# Side-chain edits in a minibinder against a PLAT domain protein

The target was a PLAT domain-containing protein from Nepetoideae, and the sequence used may represent just one domain of it.

Target sequence: MEIKHLSLKLLILFSCIVYTYGNATDCVYTIYVETGNIPLAGTRSNLTLFLSDSTKAQLPIVNLKDWGLMGSAHNYFGHGEVDLFAGKGPCLRGPVCSIIIVLDGFDNWYCQSIEITTVGSGKSCSQKKFEVKKWLDVIKGSAVILQDECSDDDDDSVVGNDPLGRSKE

The site lay across a set of β-strands and a neighboring loop. The target's strands offered nonpolar and aromatic side chains (Val28, Tyr32, Val82, Leu84, Ala86, Val119), along with Gly87, the polar Thr30, Thr117 and Gln127, and the charged Lys88 and Glu115. Its loop contributed Gly68, Leu69, Met70, Gly71, Ser72 and His74.

The starting design was a helical minibinder of 76 residues: GIEEFKERVAELLSEDPEKALEEVEEKEELPPRTKRRMKMVIRNYMESEDKEEGLELAYHALDRFLARFLRERAEQ

This is the structural model for those sequences.
Amino acid sequence: MEIKHLSLKLLILFSCIVYTYGNATDCVYTIYVETGNIPLAGTRSNLTLFLSDSTKAQLPIVNLKDWGLMGSAHNYFGHGEVDLFAGKGPCLRGPVCSIIIVLDGFDNWYCQSIEITTVGSGKSCSQKKFEVKKWLDVIKGSAVILQDECSDDDDDSVVGNDPLGRSKE
Amino acid sequence: GIEEFKERVAELLSEDPEKALEEVEEKEELPPRTKRRMKMVIRNYMESEDKEEGLELAYHALDRFLARFLRERAEQ
Repeated sequence: MEIKHLSLKLLILFSCIVYTYGNATDCVYTIYVETGNIPLAGTRSNLTLFLSDSTKAQLPIVNLKDWGLMGSAHNYFGHGEVDLFAGKGPCLRGPVCSIIIVLDGFDNWYCQSIEITTVGSGKSCSQKKFEVKKWLDVIKGSAVILQDECSDDDDDSVVGNDPLGRSKE
Repeated sequence: GIEEFKERVAELLSEDPEKALEEVEEKEELPPRTKRRMKMVIRNYMESEDKEEGLELAYHALDRFLARFLRERAEQ
């Protein structure tokens, strides 16, 4: 295994190839957030995200701006902007298929989309884009949005006892 | 083309990030918004406290912006 900077550079050039140094249980999560290009879409508020796989295990990302890759002075979530965030966290067992988006403040936000790329130890790589296209608005009671796009139809496609049991038991 | 550009920027990022900024600015194929975003990522890396982690994250970020550019170009 090569631990030189060249190996890291090659990792970037082949976006689905991962080399880690001493943190084999962690994954790199790269999050691409698009704020809508409509009037007043931007926010000065921070966000908290909860990423989930089909097993309902959650990865919390509290204060998403702390993961910001565009500088601490950058105005994240600006009108019509595309912002990039990244950080390390425990790997989920499967690919991200569900997200909870929490607006941590009173400055409303129009989220166009959120795309997550997960790069784990070894060669596993997954990518999921959520086309949110919704306002998050504390006053209207929509400061928390769930986008659950997980599918377990093949496991429980036969008529079962709990047709929708994965969101909350 | 773009693949060679990616390799050059990645090499410069660890060795001379100021030159990486110049290479991004001089790449005529990139839209101004893509150039601006890539330069912001490079500058963020230059300010980072943990250069090894910062370099890894910056590599992923730059690749993501270039991948988005290539997708959008292919759809036109």

All structures here were computed, and every verdict on binding was a prediction drawn from a modeled interface, with nothing measured. The starting design could not be placed reliably on the target. Each variant was made from the best design so far and compared with it, and all edits were to the binder.

1. The first variant put tyrosine in place of Glu56 and histidine in place of Asp63, and it ranked worse than the start. Both edits exchanged an acidic side chain on helix 4 for a ring, making the helix bulkier and less negative. Neither design had a trustworthy position on the target, so contacts could not explain the drop.

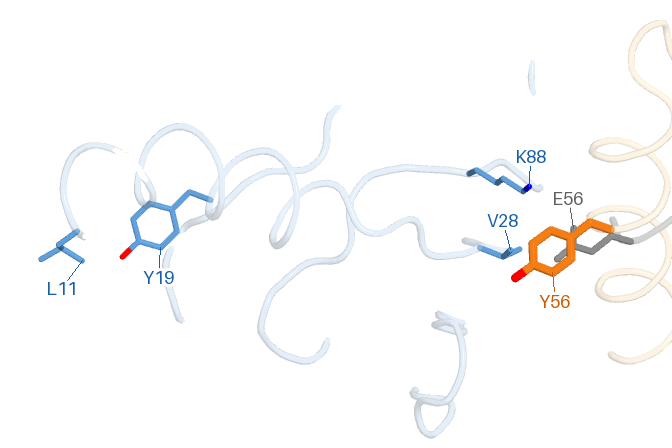
Tyrosine in place of Glu56 is shown with target Leu11, Tyr19, Val28 and Lys88, with the old side chain gray, the new one orange and the target's residues blue. Each close-up shows one of several predicted models, with close polar atoms joined by dashes; the text follows the consensus of the predictions, so the two can differ.

2. Glutamine in place of Glu56, made alone, also ranked lower. Glutamine has nearly the size and shape of glutamate but lacks its charge, which suggested that a negative charge was useful at this position. The binding mode remained uncertain, and no partner for that charge could be assigned from this comparison.

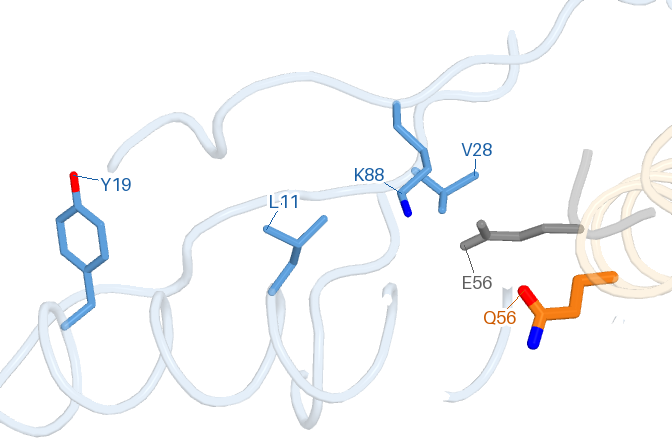
Glutamine in place of Glu56 is shown with target Leu11, Tyr19, Val28 and Lys88.

3. With glutamate in place of Ala10, the design ranked worse. This edit put a longer, charged side chain on helix 1 where there had been only a methyl group. Without a dependable complex, an effect on the binder's own fold could not be told apart from an effect at the interface.

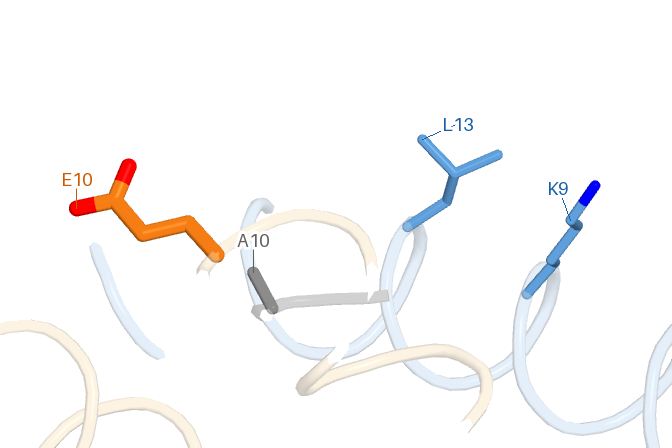
Glutamate in place of Ala10 appears with target Lys9 and Leu13.

4. Tyrosine in place of Phe65 left the ranking about the same. The edit kept the aromatic ring on helix 4 and added a hydroxyl at its tip. The binder's placement was unresolved with either ring, and the start remained the best design so far.

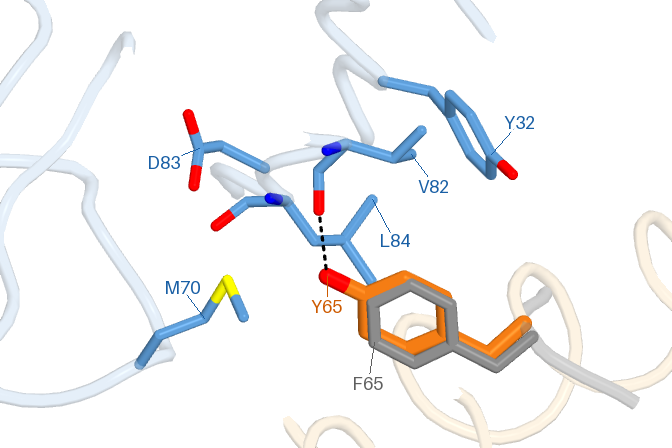
Tyrosine in place of Phe65 is drawn with target Tyr32, Met70, Val82, Asp83 and Leu84.

5. Isoleucine in place of Leu57, together with lysine in place of Arg71, ranked lower. Both helix 4 edits were conservative, although isoleucine branches closer to the backbone than leucine and lysine offers fewer hydrogen bond donors than arginine. Either difference could have mattered, and there were no reliable contacts to decide between them.

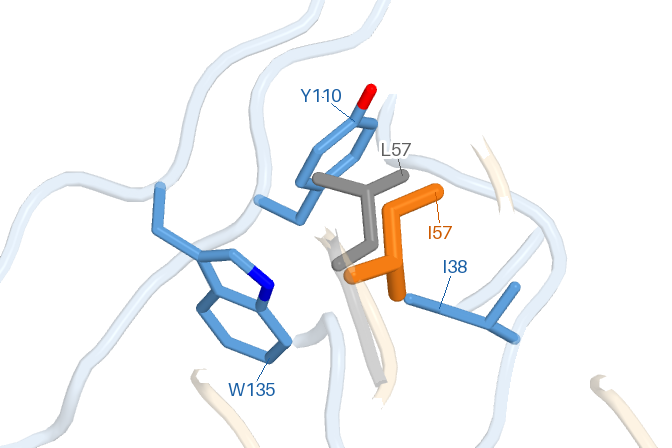
Isoleucine in place of Leu57 is shown with target Ile38, Tyr110 and Trp135, the old binder superposed on the new pose.

6. A variant with histidine in place of Asn44 and asparagine in place of Arg71 ranked worse. A small amide on helix 3 became a ring, while helix 4 lost a long, positive side chain. The model again gave no clear binding mode, leaving the cause open.

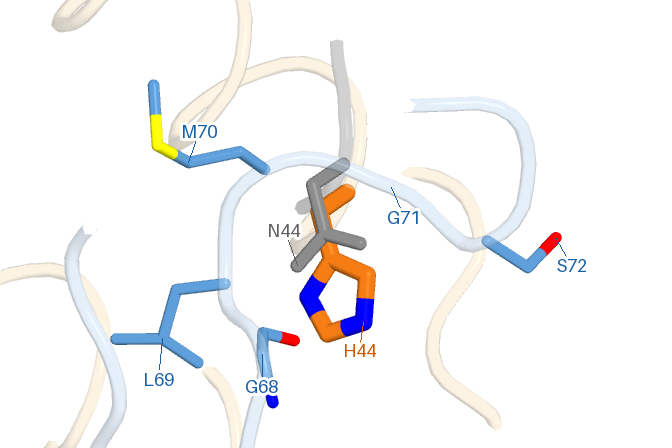
Histidine in place of Asn44 appears with the target loop from Gly68 to Ser72.

7. Pairing isoleucine in place of Asn44 with asparagine in place of Arg71 likewise ranked lower. Isoleucine removed the side chain's ability to form hydrogen bonds at position 44, and the complex stayed poorly defined. Losing Arg71 might have accounted for both this result and the previous one, but that edit was not tested alone.

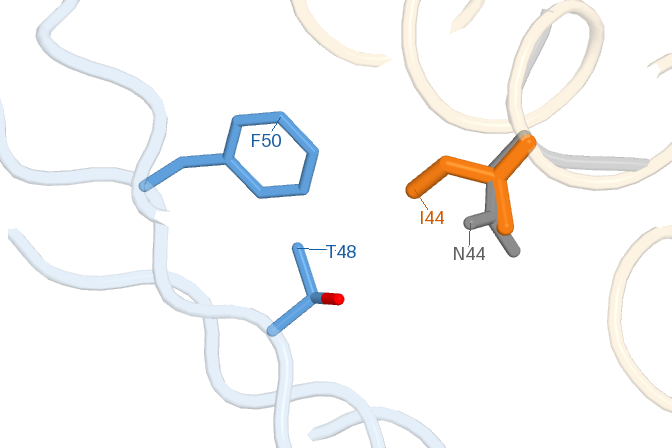
Isoleucine in place of Asn44 is shown with target Thr48 and Phe50, the old binder overlaid on the new pose.

8. Lysine in place of Arg33 and leucine in place of Arg71 gave a variant that ranked worse. The first edit kept a positive charge on helix 3, the second removed one from helix 4, and no credible placement emerged. Lysine, asparagine and leucine at position 71 had now all accompanied a drop, hinting at a preference for arginine, though always with a second edit present.

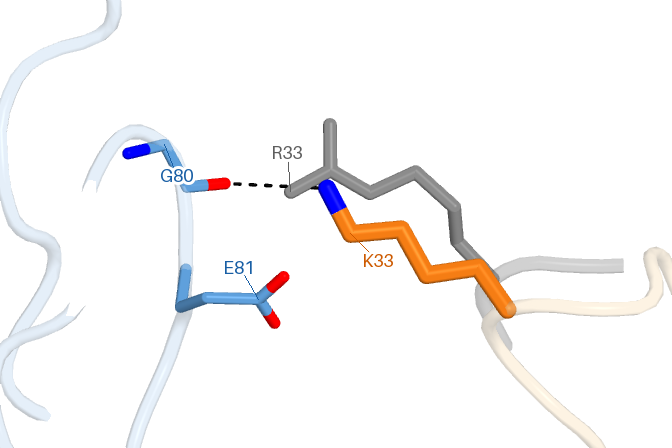
Lysine in place of Arg33 is drawn with target Gly80 and Glu81.

9. On its own, tryptophan in place of Arg68 ranked lower. A flexible, positive side chain on helix 4 gave way to a large, rigid, neutral ring system. The lost charge or the added bulk could have been responsible, but the modeled complex was too uncertain to say which.

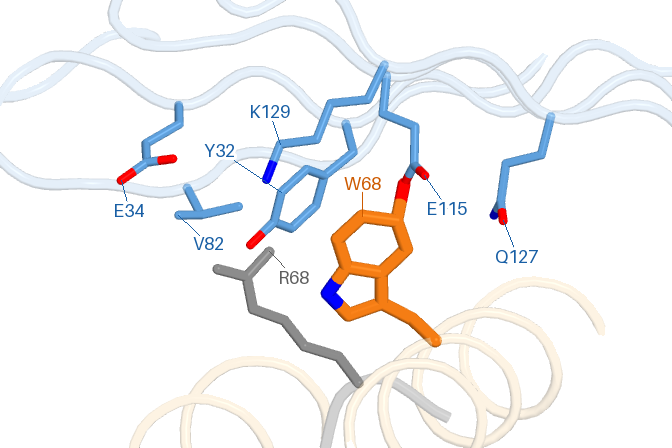
Tryptophan in place of Arg68 appears with target Tyr32, Glu34, Val82, Glu115, Gln127 and Lys129.

10. Glutamine in place of Glu52 and glutamine in place of Asp63 together ranked better than the start. The binder now took a well-defined position on the target, yet neither glutamine made a consistent contact with it. Removing two negative charges from helix 4 may have acted indirectly, through the helix itself or the binder's overall charge, and neither edit could be credited separately. This variant became the best design so far.

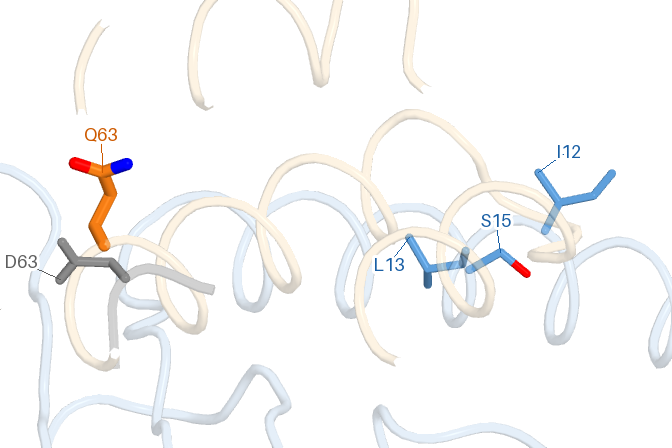
Glutamine in place of Asp63 is shown with target Ile12, Leu13 and Ser15.

11. Isoleucine in place of Phe65 ranked higher and was carried forward. The phenylalanine had rested against target Tyr32 and Leu84. Isoleucine kept the Leu84 contact and a backbone hydrogen bond to Tyr32, but gave up the packing against that tyrosine. Elsewhere on helix 4, Ala61 lost its backbone hydrogen bond to target Tyr32 and came against Leu84, Arg64 gained contact with target Thr30, and Arg71 formed a hydrogen bond to target Gln127. The smaller side chain plausibly let the helix settle differently on the strands, which would also fit the lack of change with tyrosine, another bulky ring.

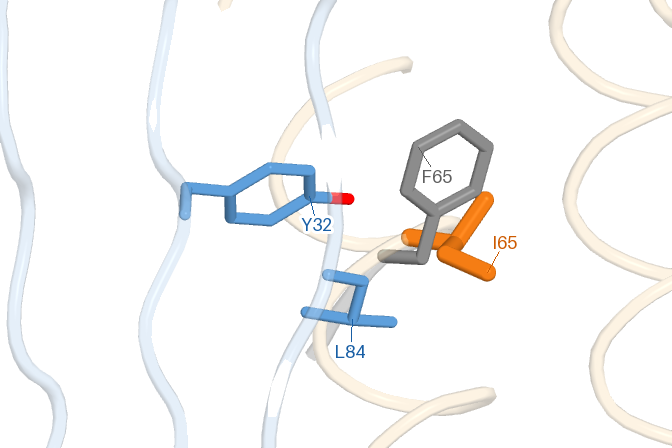
Isoleucine in place of Phe65 is drawn with target Tyr32 and Leu84, the old binder superposed on the new pose.

12. The next variant carried methionine in place of Val41 and aspartate in place of Gln63, and it ranked better. Val41 on helix 3 had only grazed target Leu69 and Leu84, and methionine brushed Leu69 alone. Position 63, back to its starting residue, still had no lasting partner on the target, while the binder's Ala61 lost its packing against target Leu84. These contacts did not explain the gain, though they showed that a defined complex was possible without glutamine at 63. Both edits were kept.

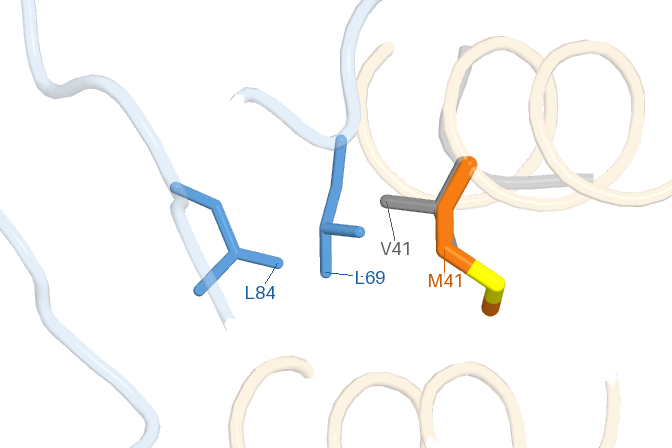
Methionine in place of Val41 appears with target Leu69 and Leu84.

13. With methionine in place of Arg37, the variant ranked higher and became the best design so far. The arginine on helix 3 had lain against target Val82, and methionine held that contact while also reaching target Tyr32. A flexible, nonpolar side chain probably suited this patch because it could cover both a valine and an aromatic ring without drawing a charge out of water.

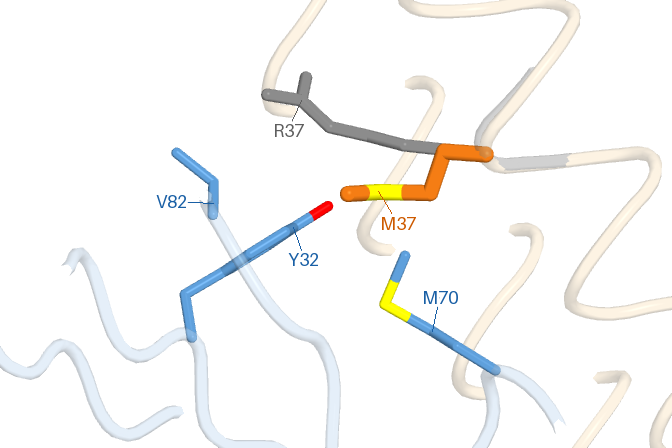
Methionine in place of Arg37 is shown with target Tyr32, Met70 and Val82, the old binder overlaid on the new pose.

14. Isoleucine in place of Arg64, combined with valine in place of Arg68, ranked far worse. Arg64 had stretched across target Thr30 and Thr117, while Arg68 had leaned on target Tyr32 and formed a salt bridge with Glu115. After the edits, the binder could no longer be placed with confidence. Short, branched side chains presumably lacked the reach for those contacts, and valine could not supply the charge, but each edit's share of the loss was unknown.

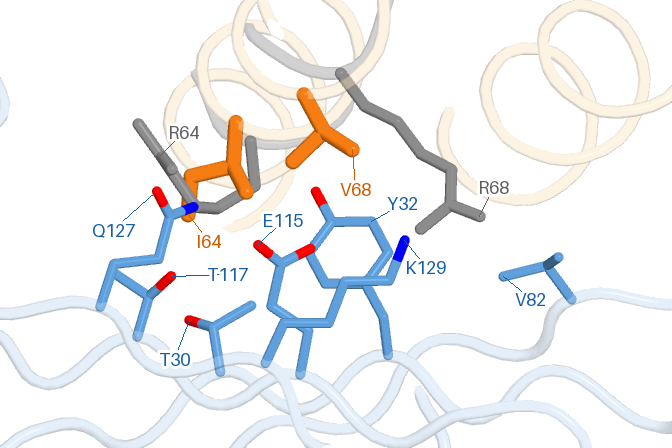
Isoleucine in place of Arg64 and valine in place of Arg68 are drawn with target residues including Thr30, Tyr32, Glu115 and Thr117.

15. A variant with glycine in place of Ala61 and lysine in place of Arg64 also ranked far lower. Ala61 had made only glancing contact with target Leu69 and Leu84, Arg64 had covered the two target threonines, and the edited binder had no settled position. Glycine tends to destabilize a helix, and lysine keeps arginine's charge without its flat guanidinium group. Either change, or both, could have unseated helix 4.

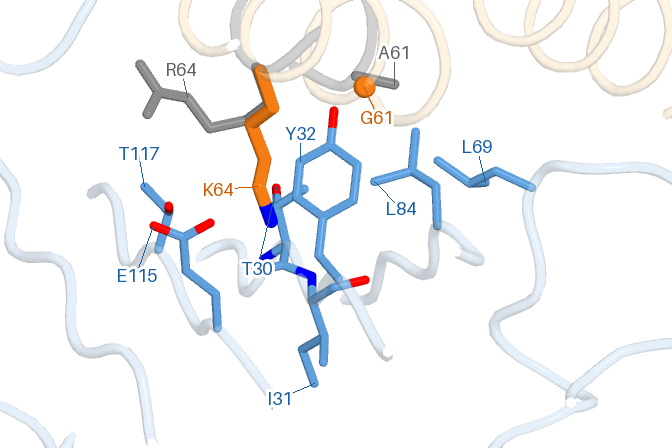
Lysine in place of Arg64 and glycine in place of Ala61 appear with target residues including Thr30, Leu69, Leu84 and Thr117, the variant superposed on the earlier design's pose.

16. Phenylalanine in place of Met41 and alanine in place of Asp63 produced a variant that ranked far worse. Met41 had touched target Leu69 lightly and Asp63 had made no persistent contact, yet the defined binding mode was lost. A rigid ring may have been hard to fit where valine and methionine had been accommodated, although an indirect effect of the alanine could not be excluded.

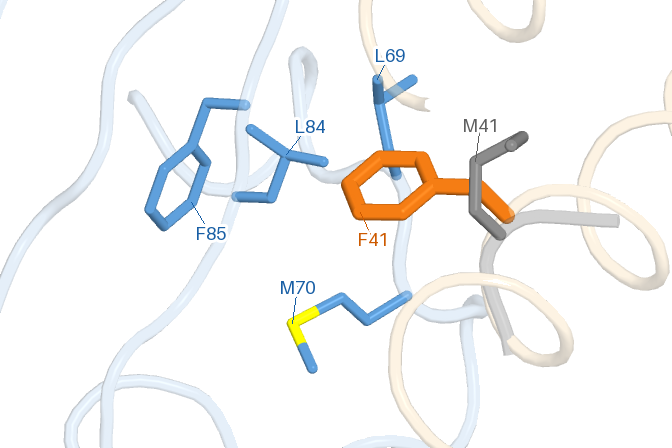
Phenylalanine in place of Met41 is shown with target Leu69, Met70, Leu84 and Phe85, the variant overlaid on the earlier design's pose.

The best design overall was variant 13, which ranked far better than the start and had a confidently predicted interface. It carried methionine in place of Arg37, methionine in place of Val41, glutamine in place of Glu52 and isoleucine in place of Phe65.

Final sequence: GIEEFKERVAELLSEDPEKALEEVEEKEELPPRTKRMMKMMIRNYMESEDKQEGLELAYHALDRILARFLRERAEQ

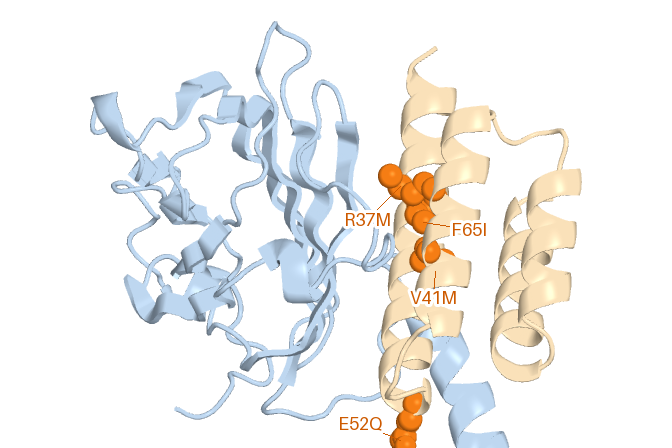
The whole final complex is shown with the target pale blue, the binder pale orange and the side chains that differ from the start as orange spheres.

Against this target, the predictions favored a binder that laid helix 4 along the strands and helix 3 beside the loop, with medium-sized nonpolar side chains meeting the hydrophobic surface. The binder's Met37 covered target Tyr32 and Val82, Ile65 met target Leu84, and Leu57 sat against target Ala86 and Gly87. Single edits supported the first two choices. The binder's His60 added a ring against target Val28 and Val119. At the loop, the binder's Met40 contacted target Met70 and His74, while the small, polar Asn44 fitted against target Leu69 and Gly71 and hydrogen-bonded to the Gly71 backbone.

Around that surface, the predictions favored long side chains that complemented the target's charges. The binder's Glu56 formed a salt bridge with target Lys88, and Arg68 and Arg71 both paired with target Glu115. Arg68 also lay against target Tyr32, Arg71 hydrogen-bonded to target Gln127, and Arg64 spanned target Thr30 and Thr117. Single edits argued against neutralizing Glu56, putting tryptophan at 68, or keeping arginine at 37 or an aromatic ring at 65. With less certainty, because those edits came in pairs, the predictions also disfavored phenylalanine at 41, glycine at 61, and replacing Asn44, Leu57, Arg64 or Arg71.